Editing a nanobody against the phosphocarrier protein HPr

The starting design is a 124-residue nanobody that sits across strands and a helix of its target, HPr from Eubacteriales. All structures and outcomes here are computed, and none has been tested experimentally.

Target sequence: MKQFEFALQNEHGLHARPAGLFIQTCNKFQSAVSLYKADQKYNGKSMLGILKMAASKGDVIRVEVEGTDESDAIAEIKVLIHSNFGE

Starting nanobody: QVQLVESGGGLVQAGGSLKVSCAASGRTSSIDAMAWFRQAPGKEREFVSGIWKPGTARYADSVKGRFTISRDNTKNTVSLQMDSLKPEDTAVYYCAASLKIPDSISDPDDYGYWGQGTQVTVSS

Backbone model:
Amino acid sequence: MKQFEFALQNEHGLHARPAGLFIQTCNKFQSAVSLYKADQKYNGKSMLGILKMAASKGDVIRVEVEGTDESDAIAEIKVLIHSNFGE
Amino acid sequence: QVQLVESGGGLVQAGGSLKVSCAASGRTSSIDAMAWFRQAPGKEREFVSGIWKPGTARYADSVKGRFTISRDNTKNTVSLQMDSLKPEDTAVYYCAASLKIPDSISDPDDYGYWGQGTQVTVSS
């Protein structure tokens, strides 16, 4: 299991477009992806889960990745987040 | 690729206030997180406060409510306002920066760039 935290930079949060890109990235991998905000757990491969998280700019989100391909998954997820989800 | 220079350390009486600052130069637009660590004589370096790029802050329990970290992206500086200072706050304060998302904002091993430190001394 690997994990990290980041602070969301996107002005309009994790709305459908950045959420969709995140799910697209995560779905390349067999590893489970979990997102945590304010001690609540959300499925990182679920559009409904990510939108329910209601993440806003400045929110700290913890990402957990667990699986046989977790090292490759976390690396690609970090690249997407570093690019502000393409925005 | 990034250089960090701390300033603002000095001698202050217990209960007083002091502000330390860290000026960053070089590839500063790539900095994802900055933090303050401190090291007292005979002790290990410890996390004081960290700040992610959008301005979200985290504090060690021992300084929460007394210290305020802030980041000025136009001047590429991070500052630590220290209020209600105690003799236990006496240490060399180090500025640190990471060009990638740290696994933990409080882990010194996640920071690739460090300043030289500035001495803060709190007298009783």

Numbering runs sequentially along each chain, and residues are the binder's unless marked as the target's. CDR2 (W52, K53, P54, T56, R58) covers target E5, A7, Q9, G58 and V60. CDR1's D32 reaches target H82, while CDR3's I101 and D103 meet target F4, K78 and I81. Each round edits the working design, the best so far.

Round 1. D32 hydrogen-bonds to target H82, and W52 rests on target A7 and V60. Do D32T and W52I improve complementarity?

Prediction: No, binding worsens sharply, and no reliable pose emerges. Isoleucine may cover the strands too poorly, though D32T could also contribute.

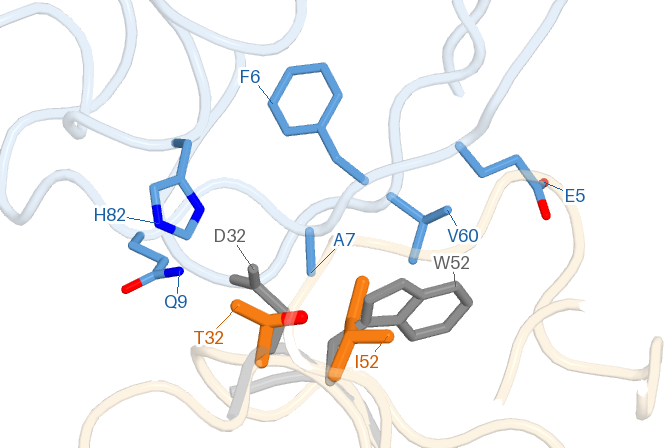
W52I and D32T, overlaid on the earlier pose near target A7, V60 and H82, with old side chains gray, new ones orange and target residues blue. Dashes in these pictures mark polar contacts in a single prediction; some don't hold up in repeat predictions, and the text doesn't count them.

Round 2. Like W52, T56 touches target V60, and it also hydrogen-bonds to the backbone of target G58. True or false: a W52F, T56V variant would outperform the working design.

Prediction: False, it falls far short, with no dependable placement. A smaller ring and the loss of threonine's hydroxyl are both plausible causes.

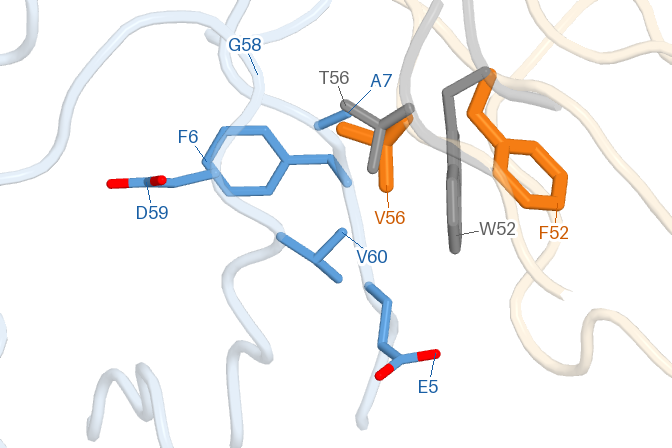
W52F and T56V, overlaid on the earlier pose near target A7, G58 and V60.

Round 3. K53 lies against target Q9, and L99 in CDR3 grazes target H82. With K53N and L99H, would the binder hold on more firmly?

Prediction: No, less firmly. The pose is uncertain, so contacts offer no explanation, although asparagine may be too short to reach target Q9.

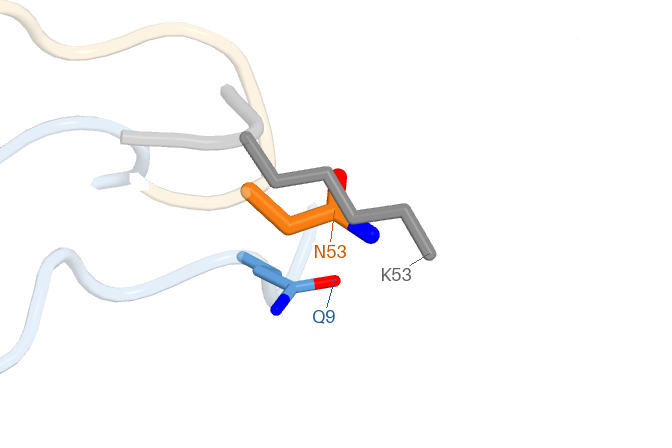
K53N beside target Q9.

Round 4. S30 in CDR1 and K100 in CDR3 have no steady contacts, while T56 bonds to target G58. True or false: S30G, T56V and K100G would favor binding.

Prediction: False, they disfavor it and leave the pose unresolved. Valine again removes the hydroxyl, but the glycines might also loosen their loops.

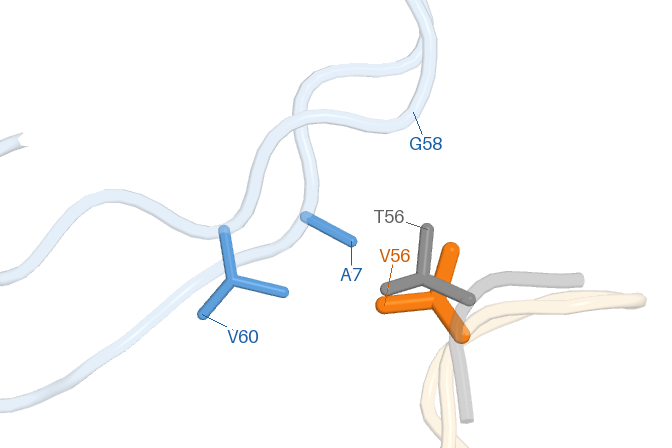
T56V near target A7, G58 and V60.

Round 5. D32 bonds to target H82, and K100 has no lasting partner. Do D32Y and K100R disrupt the association?

Prediction: No, they promote it, and both enter the working design. Y32 brushes target F6, A7 and Q9, R100 grazes target H82, and I101 now packs against that histidine. Broader coverage may outweigh the lost hydrogen bond.

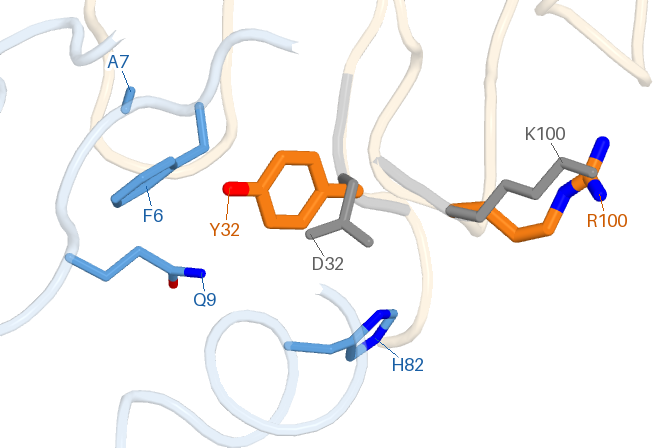
D32Y and K100R near target F6, A7, Q9 and H82.

Round 6. A33 in CDR1 makes no steady contact, and K53 leans on target Q9. Assume A33V and K53R are introduced. Does binding drop?

Prediction: No, it rises, and both are kept. R53 stays on target Q9, and V33 has no steady contact. Y32 now packs against target H82 and T56 against target A7, while the I101 backbone bonds to target K78. The benefit may be indirect, through better-seated loops.

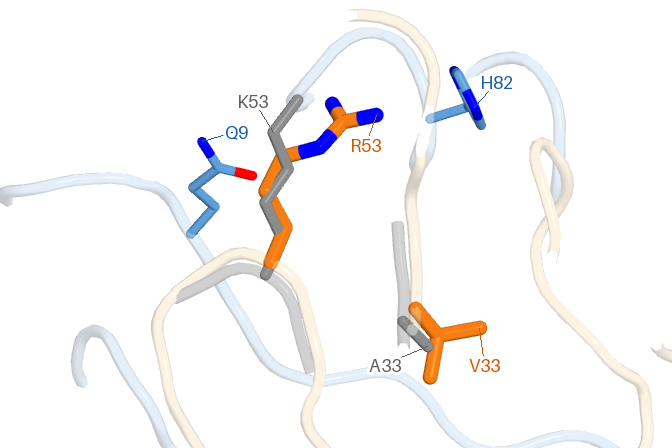
K53R and A33V near target Q9 and H82.

Round 7. P54 sits on target A7 and Q9, and R58 forms a salt bridge with target E5. Do P54S and R58H improve complementarity?

Prediction: No, binding worsens greatly, without a trustworthy pose. Serine lacks proline's rigidity, and mostly neutral histidine is probably a poor partner for glutamate.

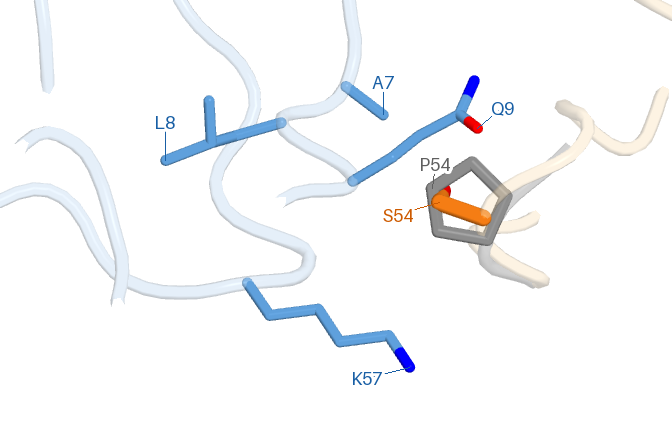
P54S near target A7, L8, Q9 and K57.

Round 8. In CDR3, P102 skims target F4, E5 and K78, and D103 forms a salt bridge with that lysine. True or false: a P102F, D103P variant would outperform the working design.

Prediction: False, it underperforms badly. F102 packs against target F4, F6, K78, I81 and H82, but the salt bridge disappears, I101 leaves target F4, and L99 loses a backbone bond to target H82. The new packing apparently cannot repay those losses.

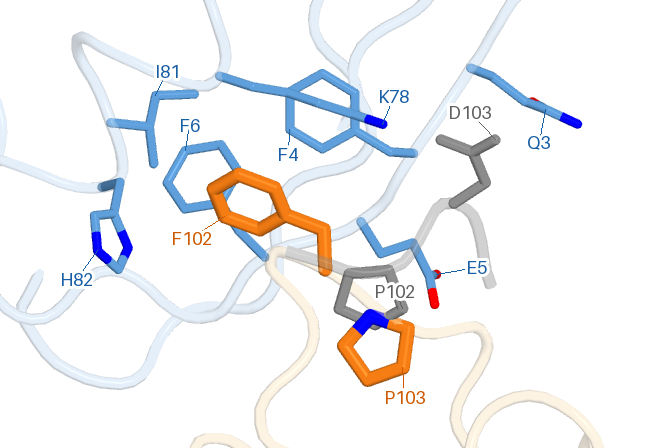
P102F and D103P near target F4, F6, K78, I81 and H82.

Round 9. P54 touches target A7 and Q9, while I101 nestles among target F4, K78, I81 and H82. With P54D and I101T, would the binder hold on more firmly?

Prediction: No, much less firmly, and its position is unclear. Both edits put polar groups where nonpolar side chains packed, which is probably costly.

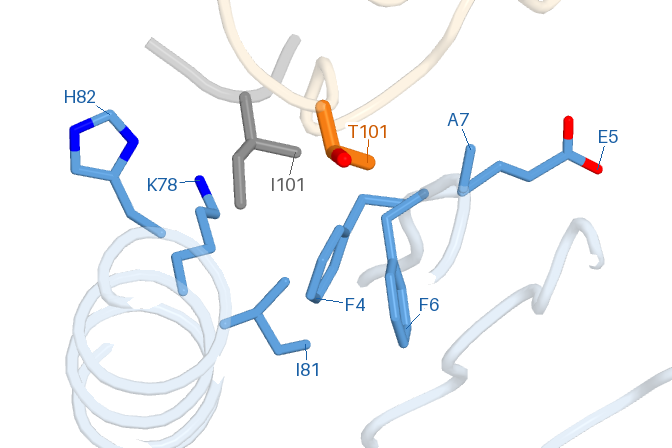
I101T near target F4, K78, I81 and H82.

Round 10. R58 pairs with target E5, and R100 only grazes target H82. True or false: R58D and R100L would favor binding.

Prediction: False, they strongly disfavor it, and no convincing pose forms. Aspartate could repel target E5, though the leucine's share is unknown.

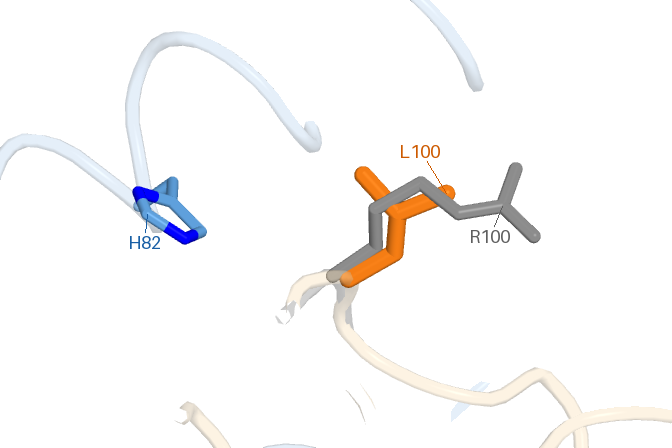
R100L, overlaid on the earlier pose beside target H82.

Round 11. Y32 rests against target H82, and R53 against target Q9. Do Y32S and R53H disrupt the association?

Prediction: Yes, severely. H53 still meets target Q9, but S32 has no steady contact, P54 leaves target A7 and Q9, and L99 loses its backbone bond to target H82. The shorter side chains may leave neighboring residues unsupported.

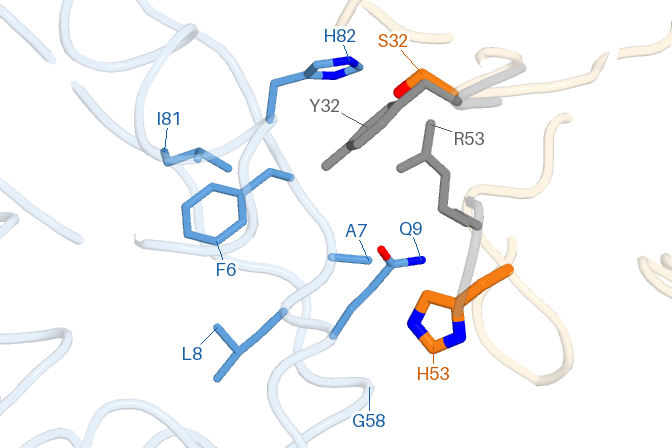
R53H and Y32S near target A7, Q9 and H82.

Round 12. Y32 packs against target H82, and the L99 backbone bonds to it. I101 sits among target F4, K78, I81 and H82. Assume Y32D, L99G and I101V are introduced. Does binding drop?

Prediction: No, it rises, and all three carry forward. The restored D32 packs against and hydrogen-bonds to target H82, G99 merely grazes it, and V101 keeps isoleucine's contacts. The S30 backbone gains a bond to target H82, and W52 extends onto target E5 and F6. Less bulk may allow a closer fit.

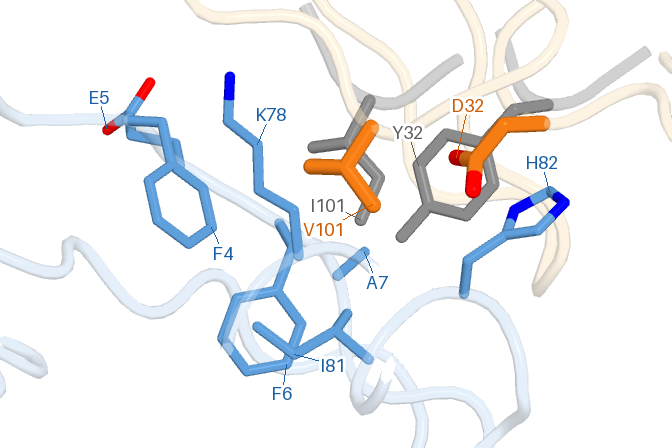
I101V and Y32D near target F4, K78, I81 and H82.

Round 13. D32 bonds to target H82, while V101 fills the patch around target F4 and I81, its backbone bonded to target K78. Do D32H and V101Y improve complementarity?

Prediction: No, binding worsens markedly. H32 keeps aspartate's contacts, but Y101 shifts toward target F6, giving up target F4 and K78. The recent S30 and W52 gains vanish too, suggesting that tyrosine is too bulky here.

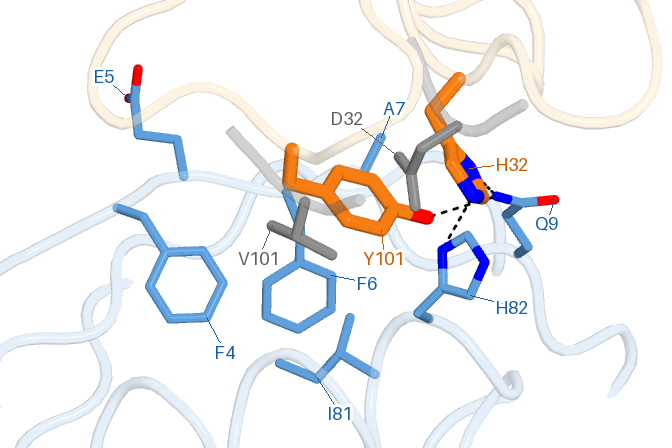
V101Y and D32H near target F4, F6, I81 and H82.

Round 14. The S30 backbone bonds to target H82, W52 spans target E5, F6, A7 and V60, and P102 skims target F4, E5 and K78. True or false: an S30G, W52N, P102G variant would outperform the working design.

Prediction: False, it does far worse and finds no settled pose. Asparagine lacks tryptophan's broad face, and the glycines may add unwanted flexibility.

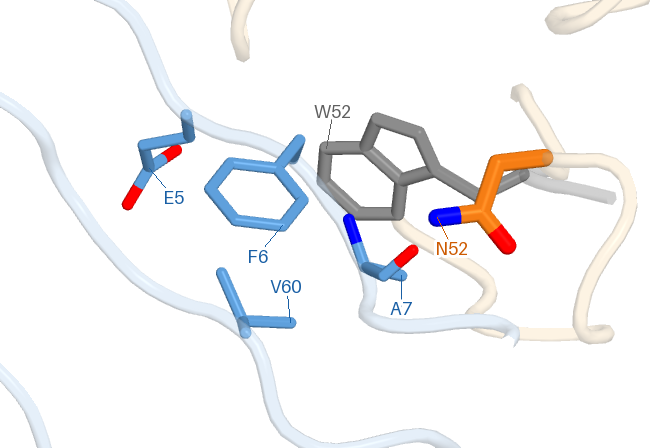
W52N, overlaid on the earlier pose near target E5, F6, A7 and V60.

Round 15. R58 pairs with target E5, and G99 lightly touches target H82. With R58T and G99L, would the binder hold on more firmly?

Prediction: No, far less firmly, with its placement in doubt. Earlier working designs tolerate L99, so the missing positive charge is the likelier cause.

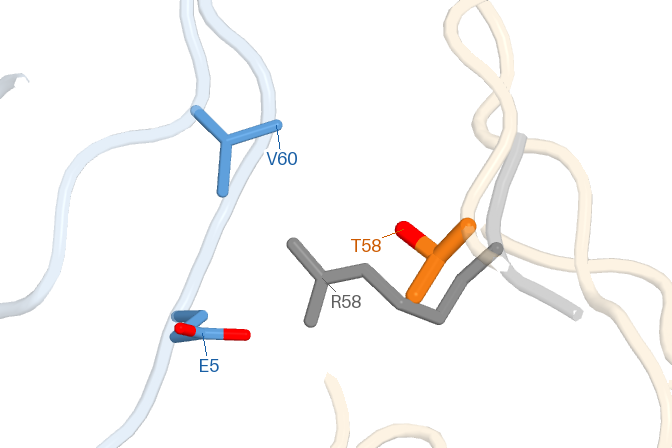
R58T near target E5 and V60.

Round 16. D32 bonds to target H82, R100 brushes it, and V101 touches target F4, K78, I81 and H82. True or false: D32Y, R100G and V101I would favor binding.

Prediction: False, they disfavor it. I101 keeps valine's contacts, G100 still brushes target H82, Y32 bonds to the target A7 backbone, and the G99 backbone bonds to target H82. However, W52 loses target E5 and F6, and P54 loses target K57. The larger residues at 32 and 101 may hinder CDR2's closest fit.

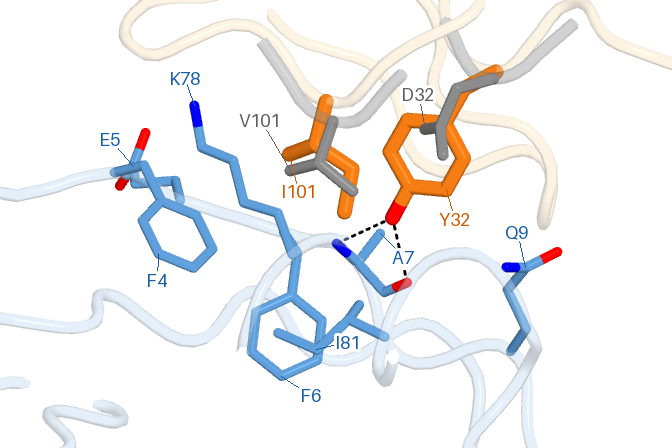
V101I and D32Y near target F4, A7, K78 and I81.

The best design comes from round 12 and carries A33V, K53R, L99G, K100R and I101V. It is predicted to bind far better than the start, with a confidently modeled interface.

Final nanobody: QVQLVESGGGLVQAGGSLKVSCAASGRTSSIDVMAWFRQAPGKEREFVSGIWRPGTARYADSVKGRFTISRDNTKNTVSLQMDSLKPEDTAVYYCAASGRVPDSISDPDDYGYWGQGTQVTVSS

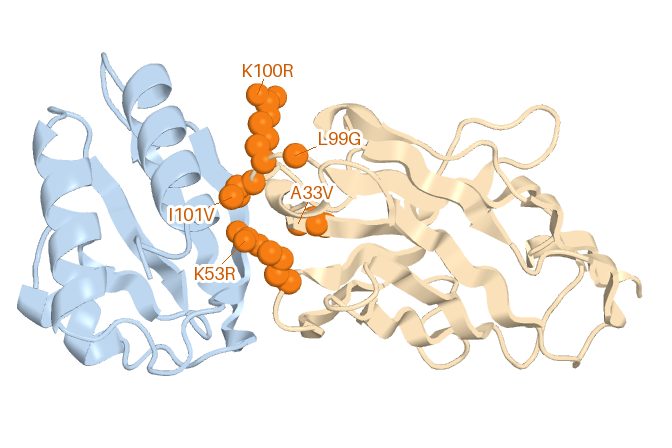
The final complex, with the target pale blue, the binder pale orange and side chains that differ from the start as orange spheres.

Because edits always come in groups, preferences at single positions remain inferences. On the target's strands, the predictions favor a broad tryptophan at 52, a rigid proline at 54 and threonine's hydroxyl at 56 for the target G58 backbone. They also favor a long arginine at 53, which in the best design hydrogen-bonds to target Q9 and the target H82 backbone.

At the helix, the predictions favor a compact nonpolar residue at 101, with valine in the best design and isoleucine workable. Position 32 suits a side chain that reaches target H82, such as aspartate or, in some settings, tyrosine. Opposite charges should meet, with R58 facing target E5 and D103 facing target K78. The predictions argue against breaking those pairs, shrinking W52, replacing P54 or T56, and putting threonine or a bulky ring at 101.